The surface covered here is a mostly helical face of a retrotransposon gag domain-containing protein from Austropuccinia psidii MF-1. A strip of leucine, valine, tyrosine and methionine runs along it, bordered by charged side chains. A 67-residue minibinder lies over the strip, with two helices joined by a loop. Every structure and outcome below is a model's prediction of that interface, not a laboratory measurement.

Target: MKEAAQLKEWPTFTGEGEYDHISFIGTINMLEEDYAIPDELITARLHPLFENAKQWYYGIRQTNGKNTWSWWKQEIITKWANDVWRCKIENAFENSFSDPDKDKTLTWLLKQVERLNALYAEMLQKMVHMKILKKCGCVSEHSLRSRCIEPCSTEEYINALEDIVTRIKIG

Starting binder: SERKKQLAKDAKTLKRLQKIVAMNAEETEAAAADGDNDPEMVRRMQDTVAKMQGLLQPAAILVAELQ

Changes are always to the binder, and each design is built on the running best and compared with it.

The first design makes D10H in helix 1, and predicted affinity is about the same. Like aspartate, histidine lies against target L106, T107 and L110 and hydrogen-bonds to T107, so a negative charge seems unnecessary here. The starting binder remains the running best.

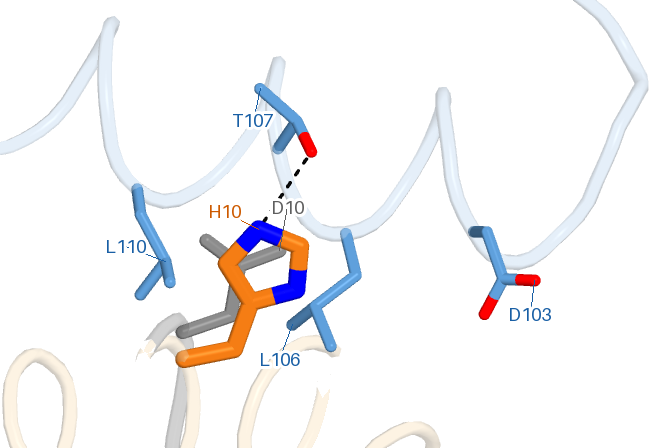
D10H near target L106, T107 and L110, with the old side chain in gray, the new one in orange and target residues in blue. Only one of the repeated predictions is pictured each time, with dashes for its possible hydrogen bonds; a bond that most other predictions lack is treated as absent in the text.

P58A, in helix 2, is predicted to be tolerated but brings no gain. Proline rests on target L109, which alanine only grazes, and binder L55 also loses touch with L109. Alanine usually suits a helix better, which may offset the thinner packing. Proline stays.

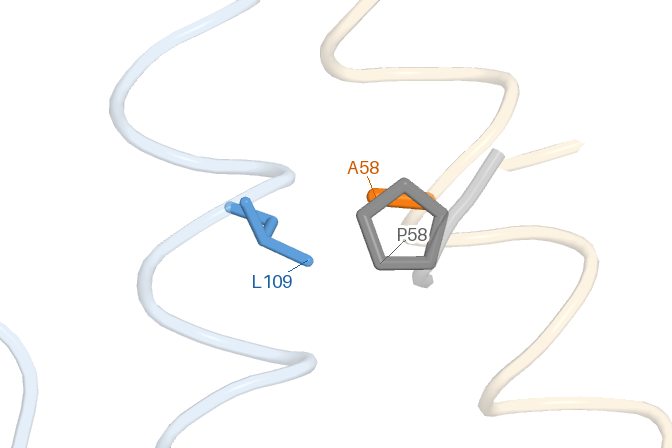
P58A beside target L109.

Combining I20A, N37S and P58A gives a design that comes out level in the prediction. Helix 1 position 20 hardly reaches target N117 with either side chain. In the loop, serine keeps asparagine's hydrogen bond to target K131 but gives up M127, while A58 now rests on target L109. None of these is kept.

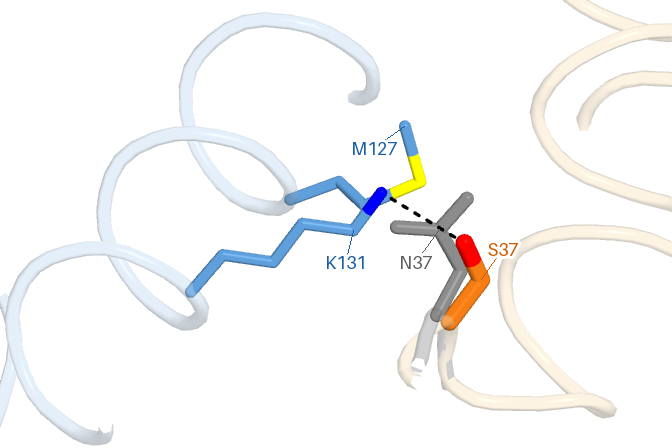
N37S beside target M127 and K131.

With E27R, A50S and M52Q, predicted affinity is essentially unchanged. Arginine in helix 1 settles against target L124, which glutamate only brushed, and position 50 has no lasting target contact either way. In helix 2, Q52 gives up methionine's contacts with target N117 and Y120 but hydrogen-bonds to the V113 backbone. Gains and losses may cancel, and the running best stands.

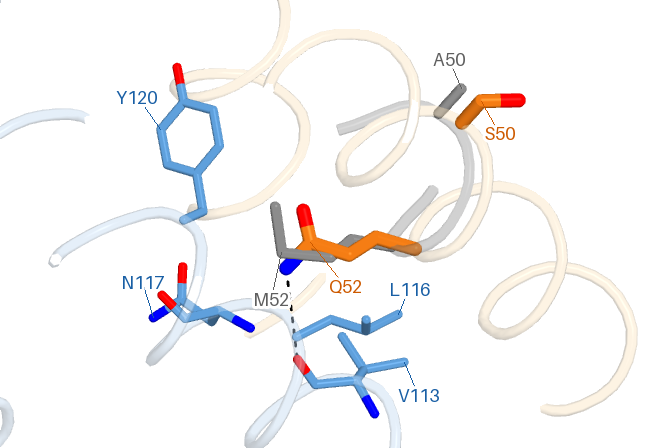
M52Q and A50S, with target V113, L116, N117 and Y120.

N37I is about as likely to bind as the running best, by the model. Isoleucine cannot make asparagine's hydrogen bond to target K131, and instead lies against that lysine and M127. Nonpolar contact apparently serves as well at this loop position, but the change is not adopted.

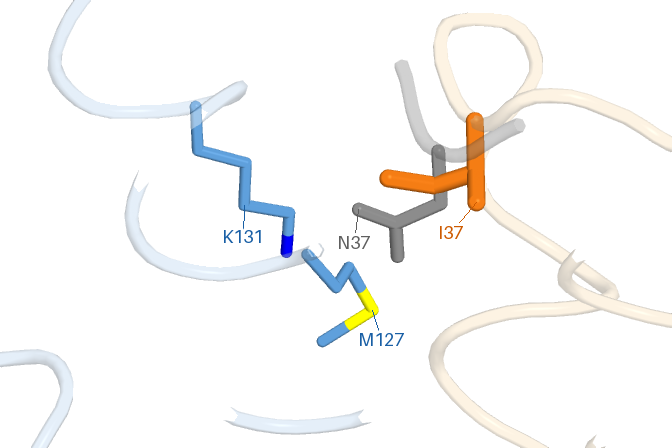
N37I beside target M127 and K131.

The next design carries I20Y, E27Q and A31E, all in helix 1, and comes out ahead in the prediction. Tyrosine reaches target N117, which isoleucine scarcely touched. Glutamine turns a glancing contact into packing against target L124 and I168. E31 keeps alanine's contact with target M127 and adds a salt bridge to K131. Longer reach and complementary charge are both plausible reasons, though no single change can be credited. All three enter the running best.

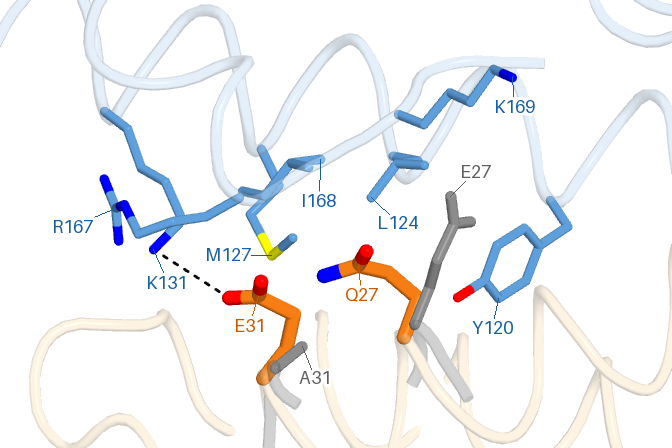
E27Q and A31E, with target Y120, L124, M127, K131 and I168.

M52F leaves predicted affinity about where it was. The ring keeps methionine's contacts with target V113 and N117 but loses L116, while binder Y20 gains a hydrogen bond to the target G26 backbone. Extra bulk seems to offer little here, so methionine stays.

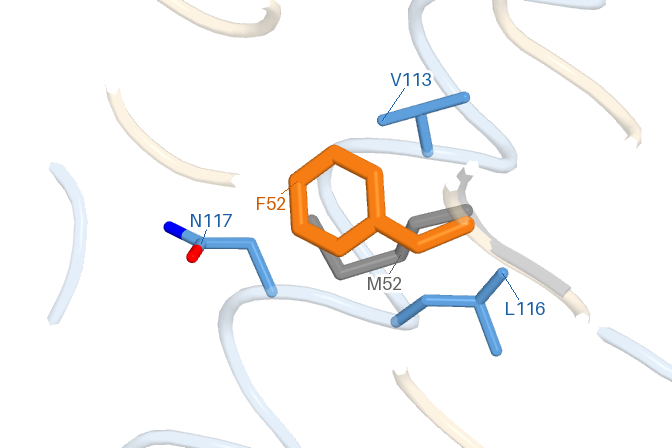
M52F among target V113, L116 and N117.

K19R, in helix 1, is predicted to be advantageous. In the running best, lysine forms a salt bridge with target E33. Arginine bridges to both E33 and D34 on the target and also lies against M30. Its broad guanidinium group can engage neighboring carboxylates together, which probably explains the gain from so conservative a change. R19 is carried forward.

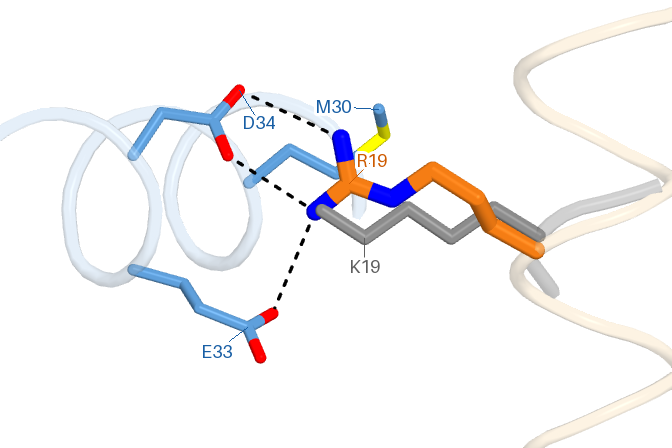
K19R beside target M30, E33 and D34.

With L14F, L55H and L66F, predicted affinity is far lower. The binder shifts on the target. F14 still meets target L110, but F66 moves from K102 and D103 to L106. In helix 2, L55 sat among target F93, L109, Q112 and V113, whereas histidine ends up by L116, Y120 and I158 and hydrogen-bonds to N117. Binder N24 loses its own bond to N117. A polar ring may suit the leucine's largely nonpolar site poorly, though the phenylalanines could also contribute. The design is dropped.

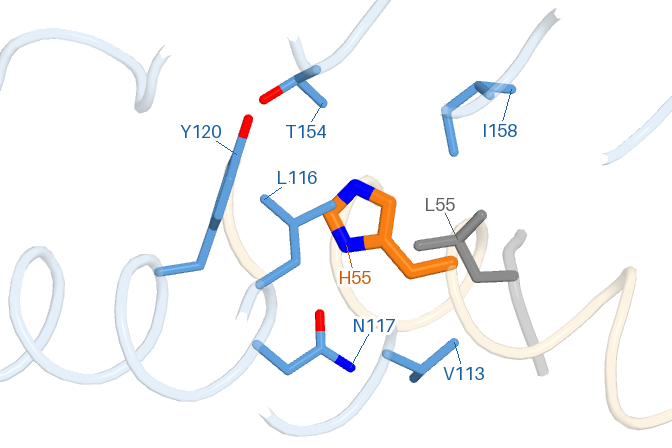
L55H with target V113, L116, N117, Y120 and I158, the old binder overlaid on the new pose.

R19V, N24I and M45R together come out far behind in the prediction. Valine loses all of R19's contacts, and isoleucine loses N24's hydrogen bonds to target N117 and Y120. In helix 2, R45 hydrogen-bonds to target Y120, but brings a charge in among M123, L124 and M127, where methionine was a natural match. Any of these could be costly, and none is retained.

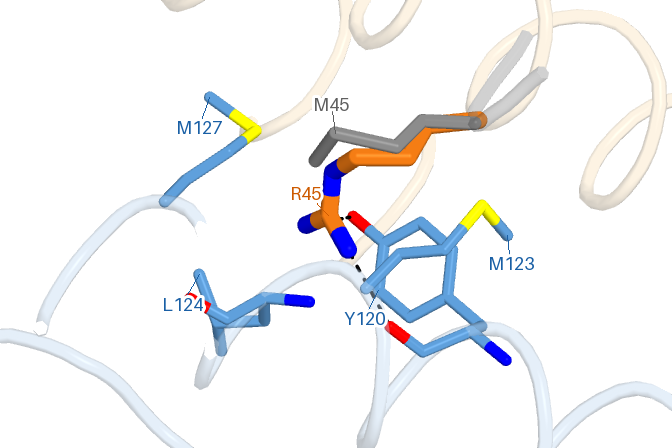
M45R among target Y120, M123, L124 and M127.

A design with N24F, R44F and L66R is less likely to bind, by the model. F24 touches target N117, Y120 and I170 but cannot hydrogen-bond to N117. In helix 2, F44 adds target L119 to arginine's contact with M123, while R66 loses leucine's hold on K102 and D103. The added aromatic packing apparently fails to cover the losses, and the running best stands.

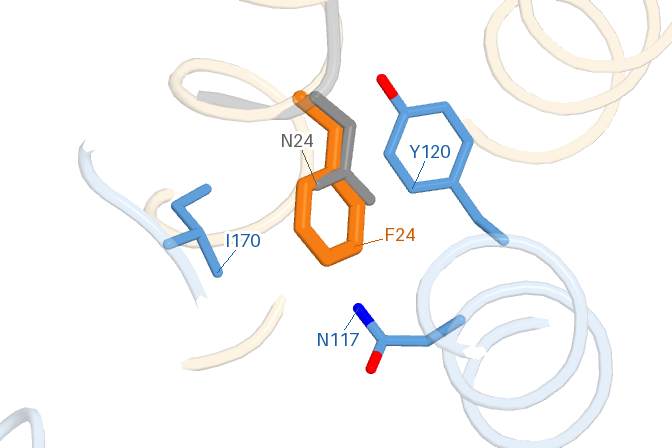
N24F beside target N117, Y120 and I170.

N24M on its own is predicted to be damaging. Methionine lies against target N117 and Y120 and preserves the backbone hydrogen bond involving Y120, but the bond to N117 disappears. Binder Y20, K51 and L55 also lose contacts. Every nonpolar replacement tried at position 24 removes the N117 bond and belongs to a design that falls behind, suggesting that the amide matters. Asparagine stays.

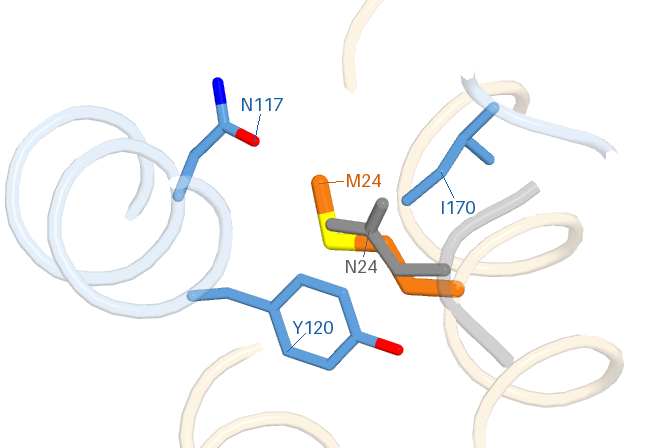
N24M beside target N117, Y120 and I170.

R3K, at the start of helix 1, comes out even in the prediction. Arginine pairs with target D101 and D103, and lysine only with D103. Unlike at position 19, arginine's wider reach seems to count for little at this end of the interface. The change is not kept.

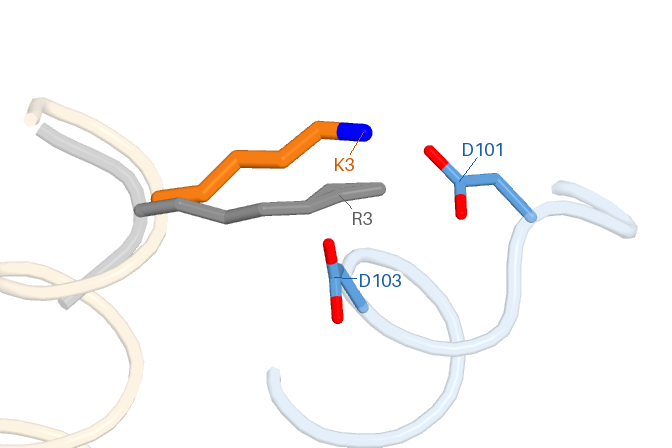
R3K beside target D101 and D103.

For L62H, late in helix 2, predicted affinity hardly moves. Histidine retains leucine's contacts with target T105 and L106, although both it and binder L66 lose K102. This edge appears to accept a more polar side chain, but with no gain, leucine stays.

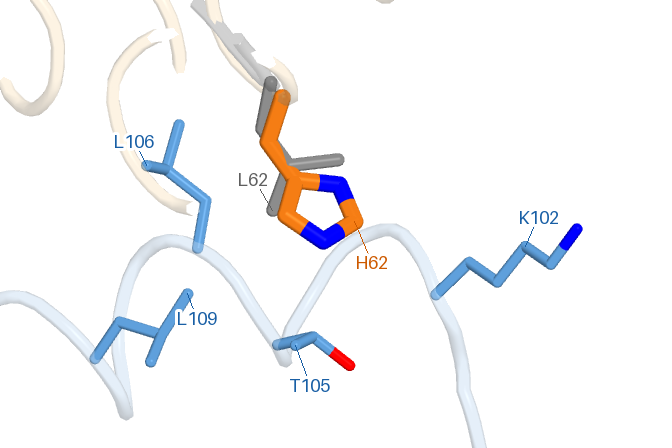
L62H with target K102, T105, L106 and L109.

T13R, Y20I and E65L are together predicted to be tolerated, without improvement. R13 keeps threonine's contact with target L110 and forms a salt bridge to E114, but binder R16 loses its own bridge to that residue. I20 keeps only target M30, giving up tyrosine's contacts with G26 and N117, and L65 loses glutamate's bridge to target K102. Tyrosine thus seems dispensable, at least in this combination. The running best is unchanged.

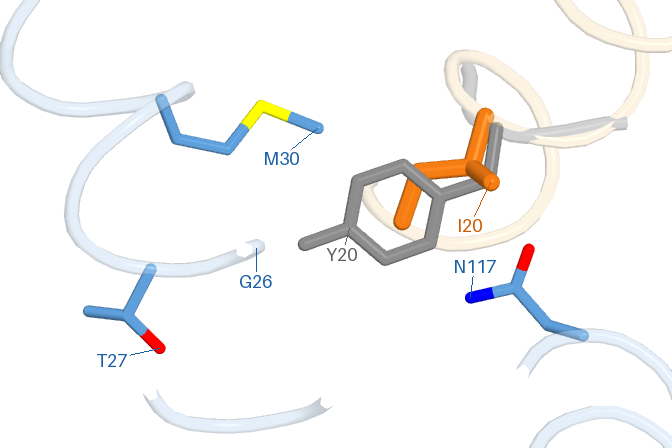
Y20I with target G26, T27, M30 and N117.

With E31K alone, predicted affinity is lower. Lysine still touches target M127, but the salt bridge to K131 gives way to positive charges lying close together. Repulsion is the likely cause. This supports keeping glutamate, though it does not show how much A31E contributed earlier.

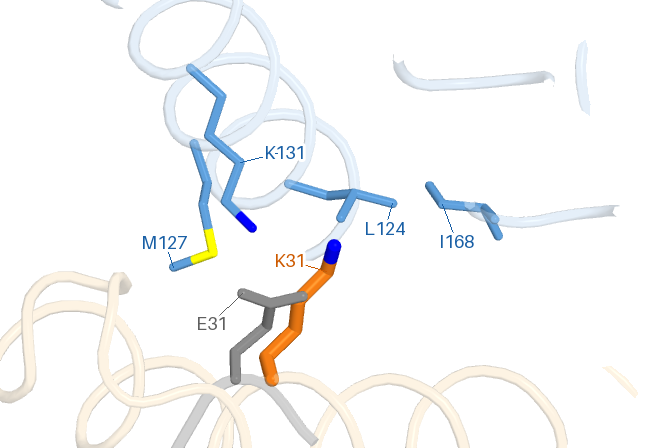
E31K with target L124, M127, K131 and I168.

D10E, L56K and V63I make a design that comes out behind in the prediction. E10 keeps target L106 but loses L110 and the hydrogen bond to T107. In helix 2, K56 no longer holds target V113, and I63 no longer holds L106. Binder L14 and R16 lose contacts too. Weaker coverage of the nonpolar strip is a reasonable explanation, with no one change singled out, and all three are discarded.

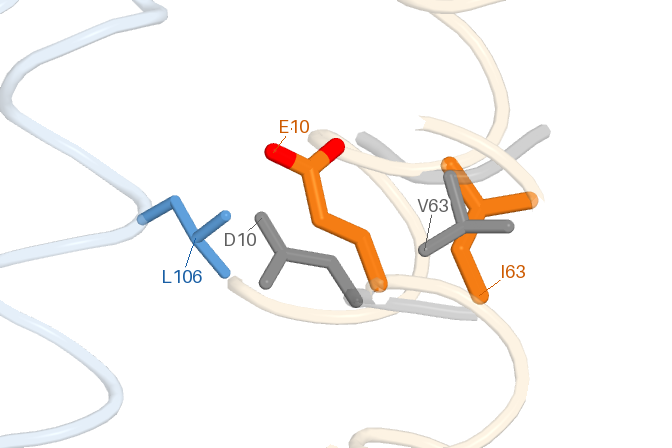
D10E and V63I with target L106, the old binder overlaid on the new pose.

With T28L, A59V and L62H, the design is much less likely to bind, by the model. The binder again changes position. In helix 1, L28 trades threonine's hydrogen bond to target Y120 for contact with L124. In helix 2, V59 only skims target L109 and its surroundings, where alanine sat closely, and H62 moves over to target I170. Since L62H was tolerated alone, suspicion falls on the lost hydrogen bond, the added bulk at 59, or the combination. The design is set aside.

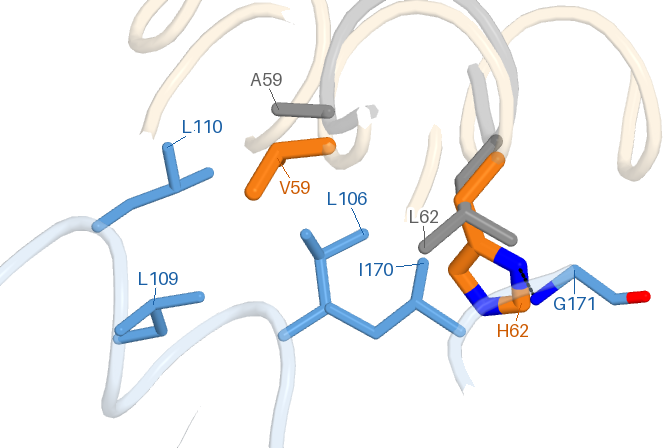
L62H and A59V with target L106, L109, L110 and I170, the old binder overlaid on the new pose.

The best design overall carries K19R, I20Y, E27Q and A31E, all in helix 1. Its predicted affinity is far higher than that of the starting binder, and the model is confident of its interface.

Final binder: SERKKQLAKDAKTLKRLQRYVAMNAEQTEAEAADGDNDPEMVRRMQDTVAKMQGLLQPAAILVAELQ

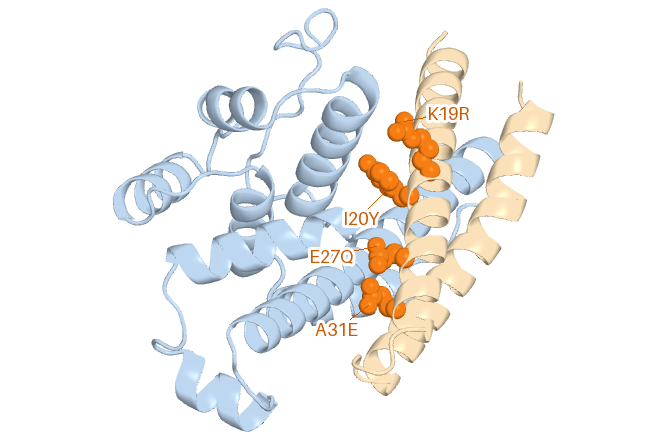
The whole final complex, with the target in pale blue, the binder in pale orange and the side chains that differ from the start as orange spheres.

On this target, the predictions favor a covered nonpolar strip with well-matched polar partners beside it. Binder L14, L17, M45, M52, L55, L56, A59 and V63 cover the run from target L106 to M127. The clearest preferences are arginine at binder position 19 for target E33 and D34, asparagine at 24 for target N117, and glutamate rather than lysine at 31 for target K131. Y20 and Q27 extend the contact, though their individual value is unproven. Binder positions 3, 37, 52, 58 and 62 accept the single changes tried, as does position 10 with histidine.

The predictions argue against a nonpolar side chain at binder position 24 or a positive charge at 31. Less certainly, because these changes came in groups, they argue against polar or charged replacements at 45, 55 and 56, extra bulk at 59, and losing the hydrogen bond from binder T28 to target Y120.